# Reading an antibody interface, mutant by mutant

The target is an FCD domain-containing protein from Alphaproteobacteria, or possibly one domain of it. Its site combines acidic and basic side chains with exposed hydrophobic ones, and the binder is an antibody Fv.

Target: MTWRDDLDALQFVAKNHGNCLVHRRAFRALLQKPPLQRDCEAFFQEHREAFEAAASAKIDAKTIADGVNFHLNSRQIRASLEEMGAGSRSQFVE

Starting design: VH: EVQLVQSGAEVKKPGSSVKVSCKASGGISIDYLVSWVRQAPGQGLEWMGGIFQDDDIPNYAQKFQGRVTITADESTSTAYMELSSLRSEDTAVYYCARVYILNDEETSWGQGTLVTVSS VL: NFMLTQPHSVSESPGKTVTISCTRSSGKIDKSFVYWYQQRPGSAPTTVIYRHNQRASGVPDRFSGSIDSSSNSASLTISGLKTEDEADYYCQSYYSSDDSAVFGGGTKLTVL

In silico complex, binder last:
């Protein structure tokens, strides 16, 4: 991943080989505070799989072409975080 | 090439509201910003706000905060700008523009919508 | 909240070169995207330059855009001026950190 100063966003390469962008304002909504760049990067690294899953879901749902750049908003990321949190909850072992 | 077609001219009374539509065709179909810009007679271009085509959280210029509502309907590729509590100084041509800040594609402009506010 | 300052008017003779400046009052101009638009009387704006220095489709190569970080400004340069270039020119700075976009006040170009 890299930080894009011109877009004020974190970017990572998605499965369509384009750049997925997550703007600082999306992290602000997720963290409910004005985050530093380091806060955004740390949160992404902690939850990387959720961000990648959200990007993949958007690519599939919107049929995003190879190499096309796109962004994720906080709702799309939050939905992925909640899905993974629910899936990671303890389950009874048989 | 992107084509933007706006709704027709409107004549409004002070205190009422106007809603202008902007329908797009062509270009990259995702993650473009729809920008709304107005121009009063003899004046320059004034940015009002914008929204990404698949988002429900617009951004507004401070001057218009509280009076403007910008929305987008991705399924019809149509964006809307509603301006409330109209005054005579809101008489202007209202433009939409499609801006691609994530991909290399030029900005496209709608033809403009004249809104006249008179008693 | 920032402003973009353009000269109110510029004039130059056919065949000459003119440069229209666009100076940003706060924030870094190189941390944003700069666009240039042309507007003839009674017409909608058309795009001349997008993303600092990219010419829109059909725009002659005698139009060019640039950024100067030291003066915190952008410039539109038109060489080989033609009478058809007579128009109003607007810069716009788009800044993603707070999704703000601001237009310059516009510059009337007269070709004498």
């Amino acid at each position: 991943m890299t930080w894009r100063d011109d877009l004020d966003a974190l970017q990572f390469v998605a499965k369509n080989h384009g750049n997925c962008l997550v703007h600082r304002r999306a992290f602000r909504a997720l963290l409910q505070k004005p985050p530093l760049q380091r806060d955004c990067e740390a949160f992404f690294q902690e939850h990387r799989e959720a961000f990648e899953a959200a990007a993949s879901a958007k690519i599939d749902a919107k049929t995003i072409a190879d190499g096309v750049n796109f962004h994720l908003n906080s709702r799309q990321i939050r939905a992925s975080l909640e899905e993974m949190g629910a899936g990671s909850r303890s389950q009874f072992v048989e | 090439e992107v084509q933007l077609v706006q709704s027709g001219a409107e004549v409004k009374k002070p205190g009422s509201s106007v809603k202008v539509s902007c329908k797009a065709s062509g270009g990259i179909s995702i993650d473009y910003l729809v920008s709304w810009v107005r121009q009063a007679p003899g004046q320059g271009l004034e940015w009002m706000g914008g929204i990404f085509q698949d988002d429900d959280i617009p951004n507004y210029a401070q001057k218009f905060q509280g009076r403007v509502t910008i929305t987008a309907d991705e399924s019809t590729s149509t964006a809307y700008m509603e301006l409330s509590s109209l005054r005579s100084e809101d008489t202007a041509v209202y433009y939409c523009a499609r801006v691609y800040i994530l991909n290399d594609e030029e900005t496209s402009w709608g033809q403009g919508t004249l809104v006249t506010v008179s008693s | 909240n920032f402003m973009l300052t353009q000269p109110h008017s510029v004039s130059e003779s056919p065949g000459k070169t003119v440069t229209i400046s666009c100076t940003r009052s706060s924030g870094k101009i190189d941390k944003s995207f700069v666009y240039w638009y042309q507007q003839r009387p009674g017409s909608a704006p058309t795009t001349v330059i997008y993303r600092h220095n990219q010419r829109a489709s059909g725009v002659p190569d005698r139009f060019s855009g640039s950024i100067d970080s030291s003066s915190n400004s952008a410039s539109l340069t038109i060489s080989g001026l033609k009478t058809e270039d007579e128009a109003d020119y607007y810069c716009q700075s788009y800044y993603s950190s707070d999704d703000s976009a601001v237009f310059g006040g516009g510059t009337k170009l007269t070709v004498l």

All structures and binding changes here come from computational prediction, and none is measured. Binder residues are marked heavy or light and numbered sequentially along each chain, without an antibody numbering scheme. Each mutant is built on the running best and compared with it.

## The light chain loops

Q: Light K to S at position 28 and light S to N at position 32 replace residues with no stable target contact. Keep or toss, binding-wise?

A: Keep; predicted binding improves, and this becomes the running best. Light N32 hydrogen-bonds to the backbone of target D6, light S28 makes no lasting contact, and several heavy chain contacts shift. The new bond may help, but neither mutation is tested alone.

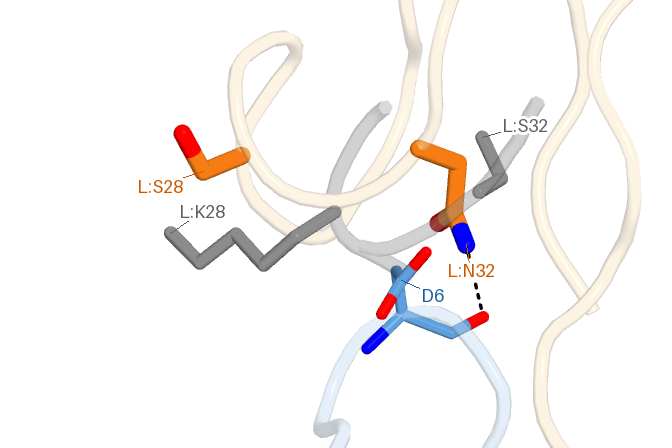
Light S to N at position 32 and K to S at position 28 with target D6, showing old side chains in gray, new ones in orange and target residues in blue. Each close-up shows one of several predicted models, with close polar atoms joined by dashes; some don't hold up in repeat predictions, and the text doesn't count them.

Q: Light D99 forms a salt bridge with target R25. Does light D to F at position 99 leave binding intact?

A: Yes, and it is predicted to improve it, so the mutation joins the running best. Light F99 rests against target L7 and H23. Covering this partly nonpolar patch probably outweighs losing both the old salt bridge and another between heavy D55 and target R75.

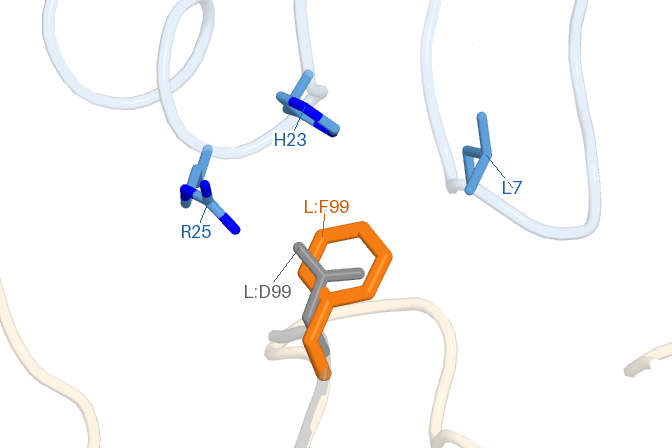
Light D to F at position 99, with target L7, H23 and R25.

Q: Light F33 now has no stable target contact. With light F to P at position 33, does the binder become less sticky?

A: Yes, less sticky in the model. Light P33 only grazes target D6. Proline restricts the backbone and lacks an amide hydrogen, so it may distort the loop.

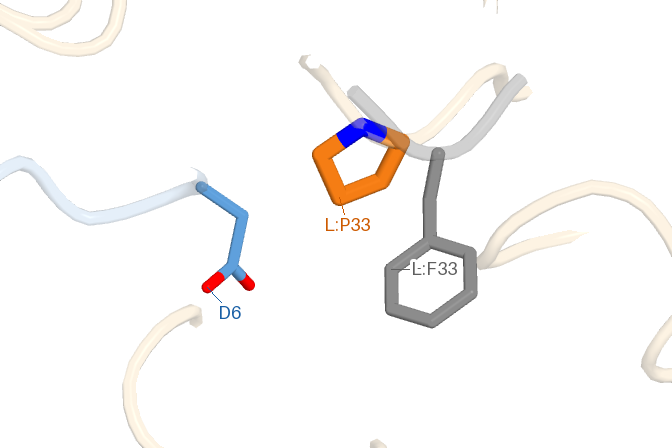
Light F to P at position 33, with target D6.

Q: Light S96 lies against target D6 and hydrogen-bonds to the backbone of target D5 and D6. Good or bad for binding: light S to R at position 96?

A: Bad, by prediction. Light R96 gains salt bridges to target D5 and D8, but loses the bond to the target D6 backbone and approaches positively charged target R24. Serine's close fit may matter more than added charge pairs.

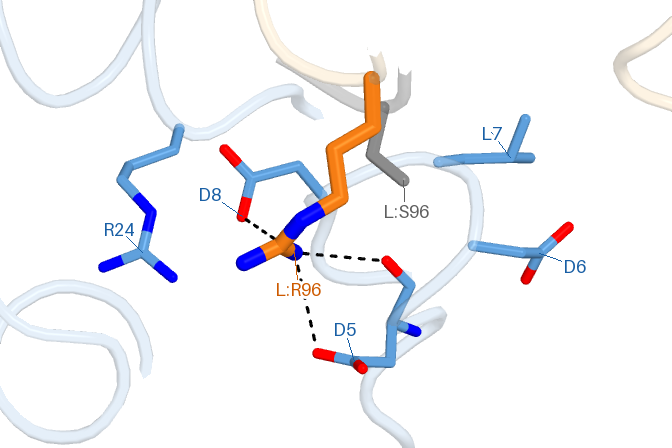
Light S to R at position 96, with target D5, D6, D8 and R24.

## The heavy chain loops

Q: Heavy I to D at position 57 and heavy T to P at position 107 replace residues without lasting target contacts. Keep or toss?

A: Toss; computed binding worsens. Heavy D57 gains a salt bridge and a backbone hydrogen bond to target R25, while heavy D104 loses its salt bridge to target R4. Heavy P107 makes no contact but may reshape its loop, although either mutation could be responsible.

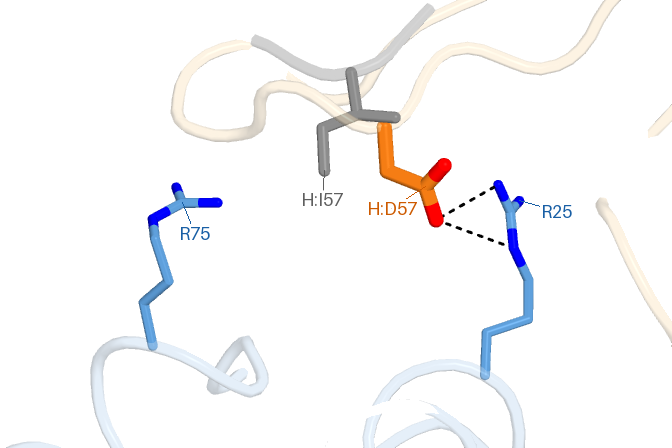
Heavy I to D at position 57, with target R25 and R75.

Q: Heavy D31 pairs with target K58, rests against target F70 and H71, and hydrogen-bonds to the latter's backbone. Does heavy D to W at position 31 leave binding intact?

A: No, it severely impairs predicted binding. Heavy W31 gives up those contacts and lies against target I64 and V68. The ring is probably too bulky for the space aspartate occupies.

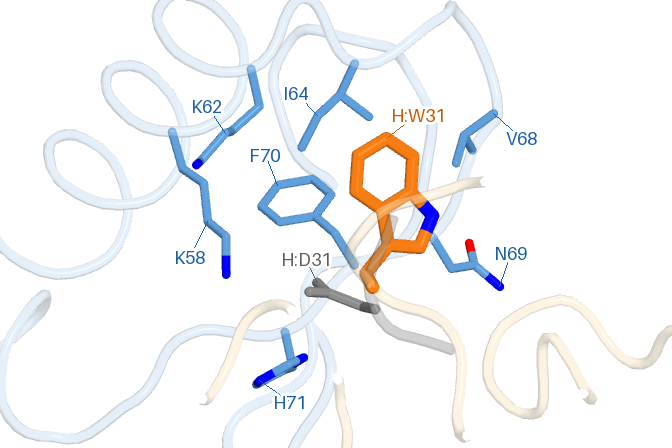
Heavy D to W at position 31, with target K58, I64, V68, F70 and H71.

Q: Heavy Y100 touches target N69 and bonds to its backbone, while heavy D31 engages target K58, F70 and H71. With heavy D to G at position 31 and heavy Y to N at position 100, does the binder become less sticky?

A: No, it is predicted to be about equally sticky, and the running best stands. Neither new residue holds a contact, but heavy D54, D55 and N103 gain hydrogen bonds to target H71, R75 and N69, respectively. These may compensate, suggesting that heavy position 31 tolerates shrinking better than growing.

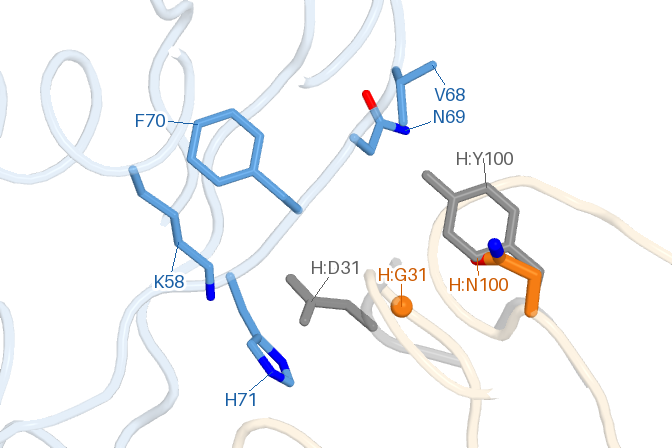
Heavy D to G at position 31 and Y to N at position 100, with target K58, N69, F70 and H71.

## The CDR3 loops

Q: Heavy T107 has no stable target contact, while light S96 bonds to the backbone of target D5 and D6. Heavy T to P at position 107 with light S to A at position 96: keep or toss?

A: Toss; modelled binding worsens greatly. Light A96 touches target L7 but has no hydroxyl for those bonds. Heavy P107 again makes no contact. The missing hydroxyl and a stiffer heavy loop could both contribute.

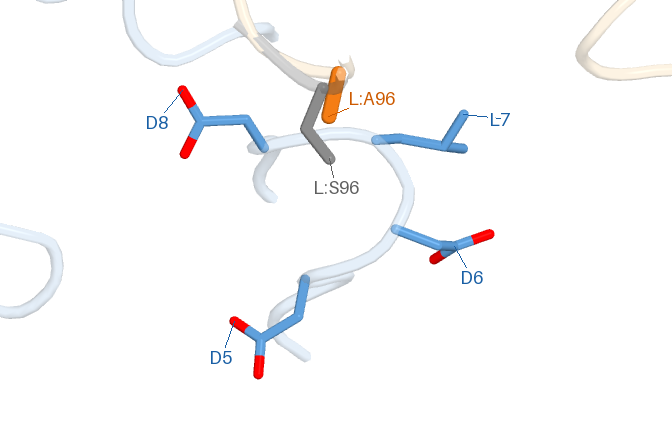
Light S to A at position 96, with target D5, D6, L7 and D8.

Q: Light F99 covers target L7 and H23. Does light F to S at position 99 leave binding intact?

A: No, predicted binding falls sharply. Light S99 merely brushes target L7, H23 and R25. With both serine and aspartate trailing phenylalanine, this patch appears to favor a large hydrophobic partner.

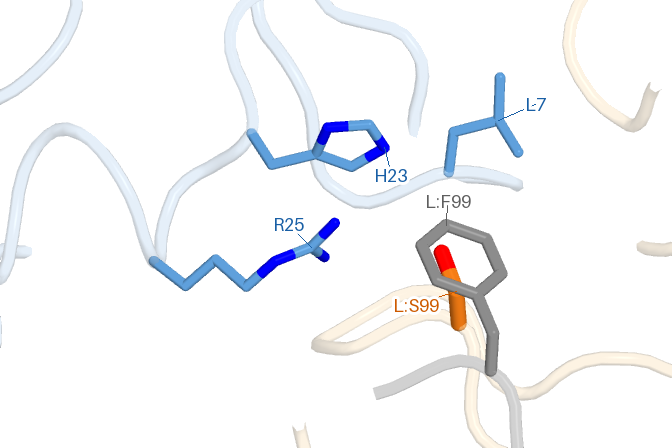
Light F to S at position 99, with target L7, H23 and R25.

## Around target V68 and R25

Q: Heavy I28 leans on target V68. With heavy I to T at position 28, does the binder become less sticky?

A: Yes, it is expected to be less sticky. Heavy T28 loses that contact, probably because the smaller, more polar side chain is a poorer match for valine.

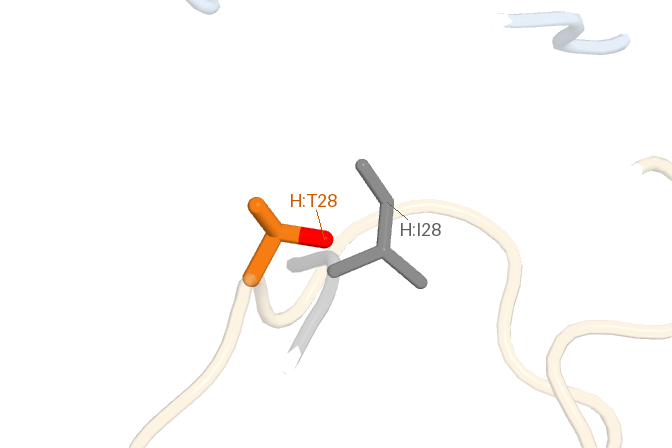
Heavy I to T at position 28, with the old binder overlaid on the new pose and no target residue near enough to draw.

Q: Light D98 only skims target R25. Good or bad for binding: light D to N at position 98?

A: Neither good nor bad in the prediction, and the mutation is not carried forward. Light N98 has no lasting contact and other contacts are unchanged, so this charge seems dispensable.

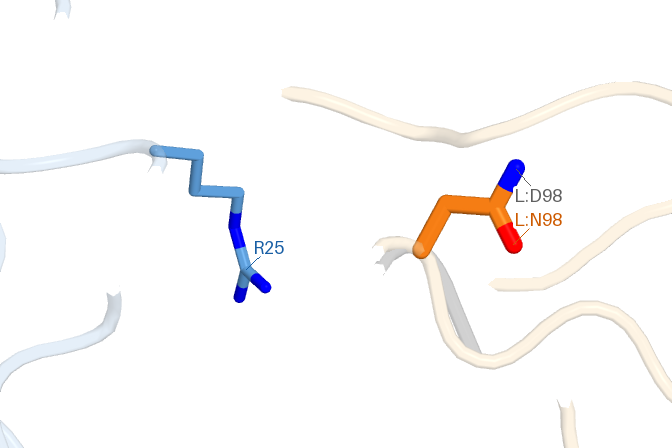
Light D to N at position 98, with target R25.

## Around target D6 and N69

Q: Light S96 bonds to the backbone of target D5 and D6. Light S to K at position 96: keep or toss?

A: Toss; predicted binding worsens. Light K96 keeps the bond to target D5 and adds a salt bridge there. Like arginine, it loses the bond to the target D6 backbone, which charge attraction apparently cannot replace.

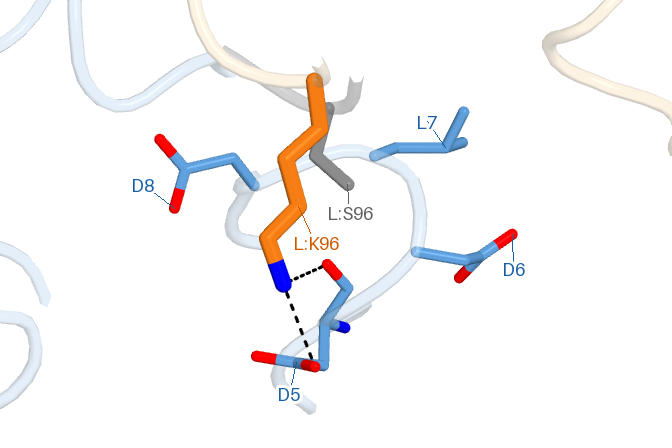
Light S to K at position 96, with target D5, D6, L7 and D8.

Q: In the running best, light N32 only grazes target D6. Does light N to D at position 32 leave binding intact?

A: No, it greatly impairs computed binding. Light D32 holds no contact, and heavy D104 loses its salt bridge to target R4. Since aspartate and asparagine are similar in size, repulsion from acidic target D5, D6 and D8 is a plausible cause.

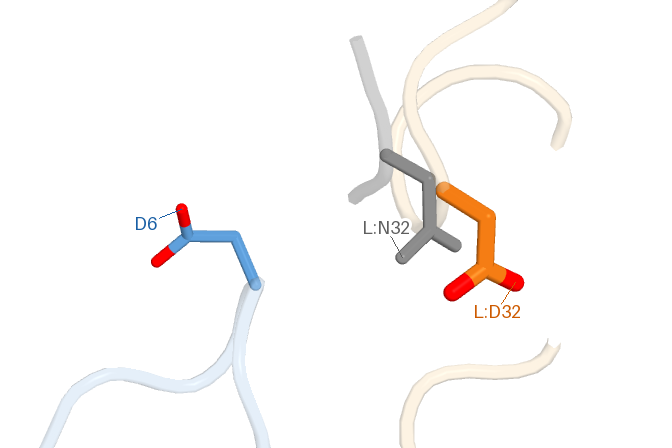
Light N to D at position 32, with target D6.

Q: Heavy I28 touches target V68, while light F33 has no stable contact. With heavy I to T at position 28 and light F to P at position 33, does the binder become less sticky?

A: Yes, less sticky by prediction. Neither new residue engages the target. Each mutation is also unfavorable alone, so lost hydrophobic contact and loop distortion may both persist here.

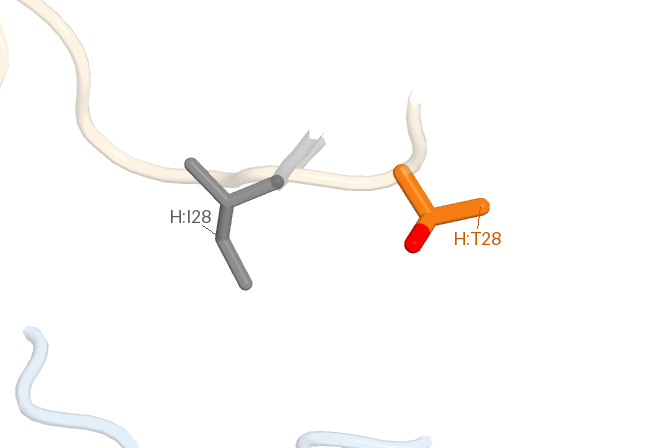
Heavy I to T at position 28, with the old binder superimposed on this mutant's pose and no target residue within drawing range.

Q: Light K31 brushes target D5 and D6, whose backbone light S96 bonds to. Good or bad for binding: light K to N at position 31 with light S to T at position 96?

A: Bad, according to the model. Light N31 skims target D6, and light T96 rests against it without serine's hydrogen bonds. Threonine's extra methyl may misplace its hydroxyl, though losing lysine's charge could also matter.

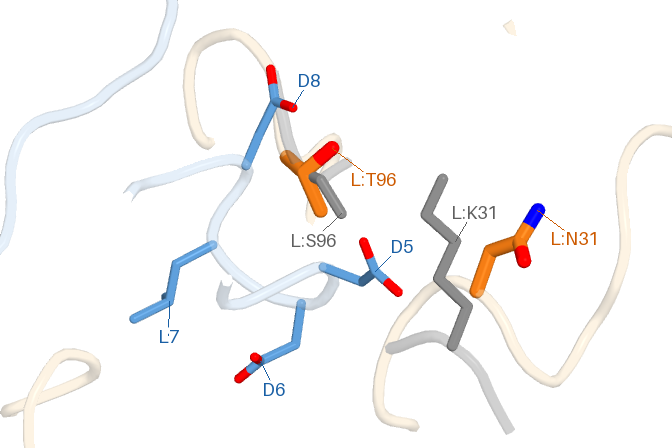
Light S to T at position 96 and K to N at position 31, with target D5, D6, L7 and D8.

Q: Heavy N103 makes only glancing contact with target N69. Good or bad for binding: heavy N to Y at position 103?

A: Bad, with a large predicted loss. Heavy Y103 finds no stable target contact, and so small a change in contacts does not explain the drop.

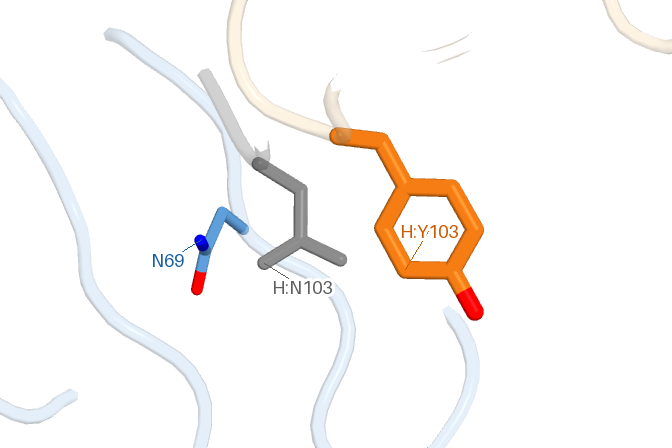
Heavy N to Y at position 103, with target N69.

## The whole interface

The best design overall carries three light chain mutations: K to S at position 28, S to N at position 32 and D to F at position 99. It is predicted to bind far better than the start, with a confidently modelled interface.

Final design: VH: EVQLVQSGAEVKKPGSSVKVSCKASGGISIDYLVSWVRQAPGQGLEWMGGIFQDDDIPNYAQKFQGRVTITADESTSTAYMELSSLRSEDTAVYYCARVYILNDEETSWGQGTLVTVSS VL: NFMLTQPHSVSESPGKTVTISCTRSSGSIDKNFVYWYQQRPGSAPTTVIYRHNQRASGVPDRFSGSIDSSSNSASLTISGLKTEDEADYYCQSYYSSDFSAVFGGGTKLTVL

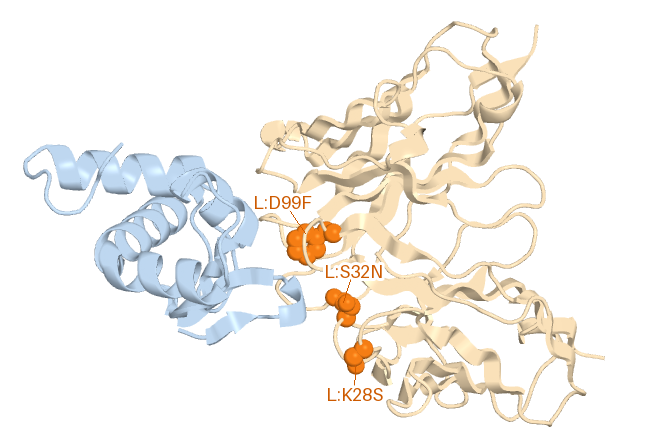
The final complex, with the target in pale blue, the binder in pale orange and side chains that differ from the start as orange spheres.

On the light chain, the predictions favor a large hydrophobic ring at position 99 against target L7 and H23, and serine at position 96 for bonding to the backbone of target D5 and D6. Light position 32 fares much better with a neutral amide than with an acid.

On the heavy chain, they favor hydrophobic I28 against target V68. Heavy I30, F52, I101 and L102 supply further packing, while heavy D54, D56, E74 and D104 pair with target K58, R75, K62 and R4, respectively, although no mutant tests these positions. Heavy D31 and Y100 also make contacts, yet can be replaced together by smaller residues at little predicted cost.

The predictions argue against bulky aromatics at heavy positions 31 and 103, proline at light position 33, and long basic side chains at light position 96, even when those add salt bridges.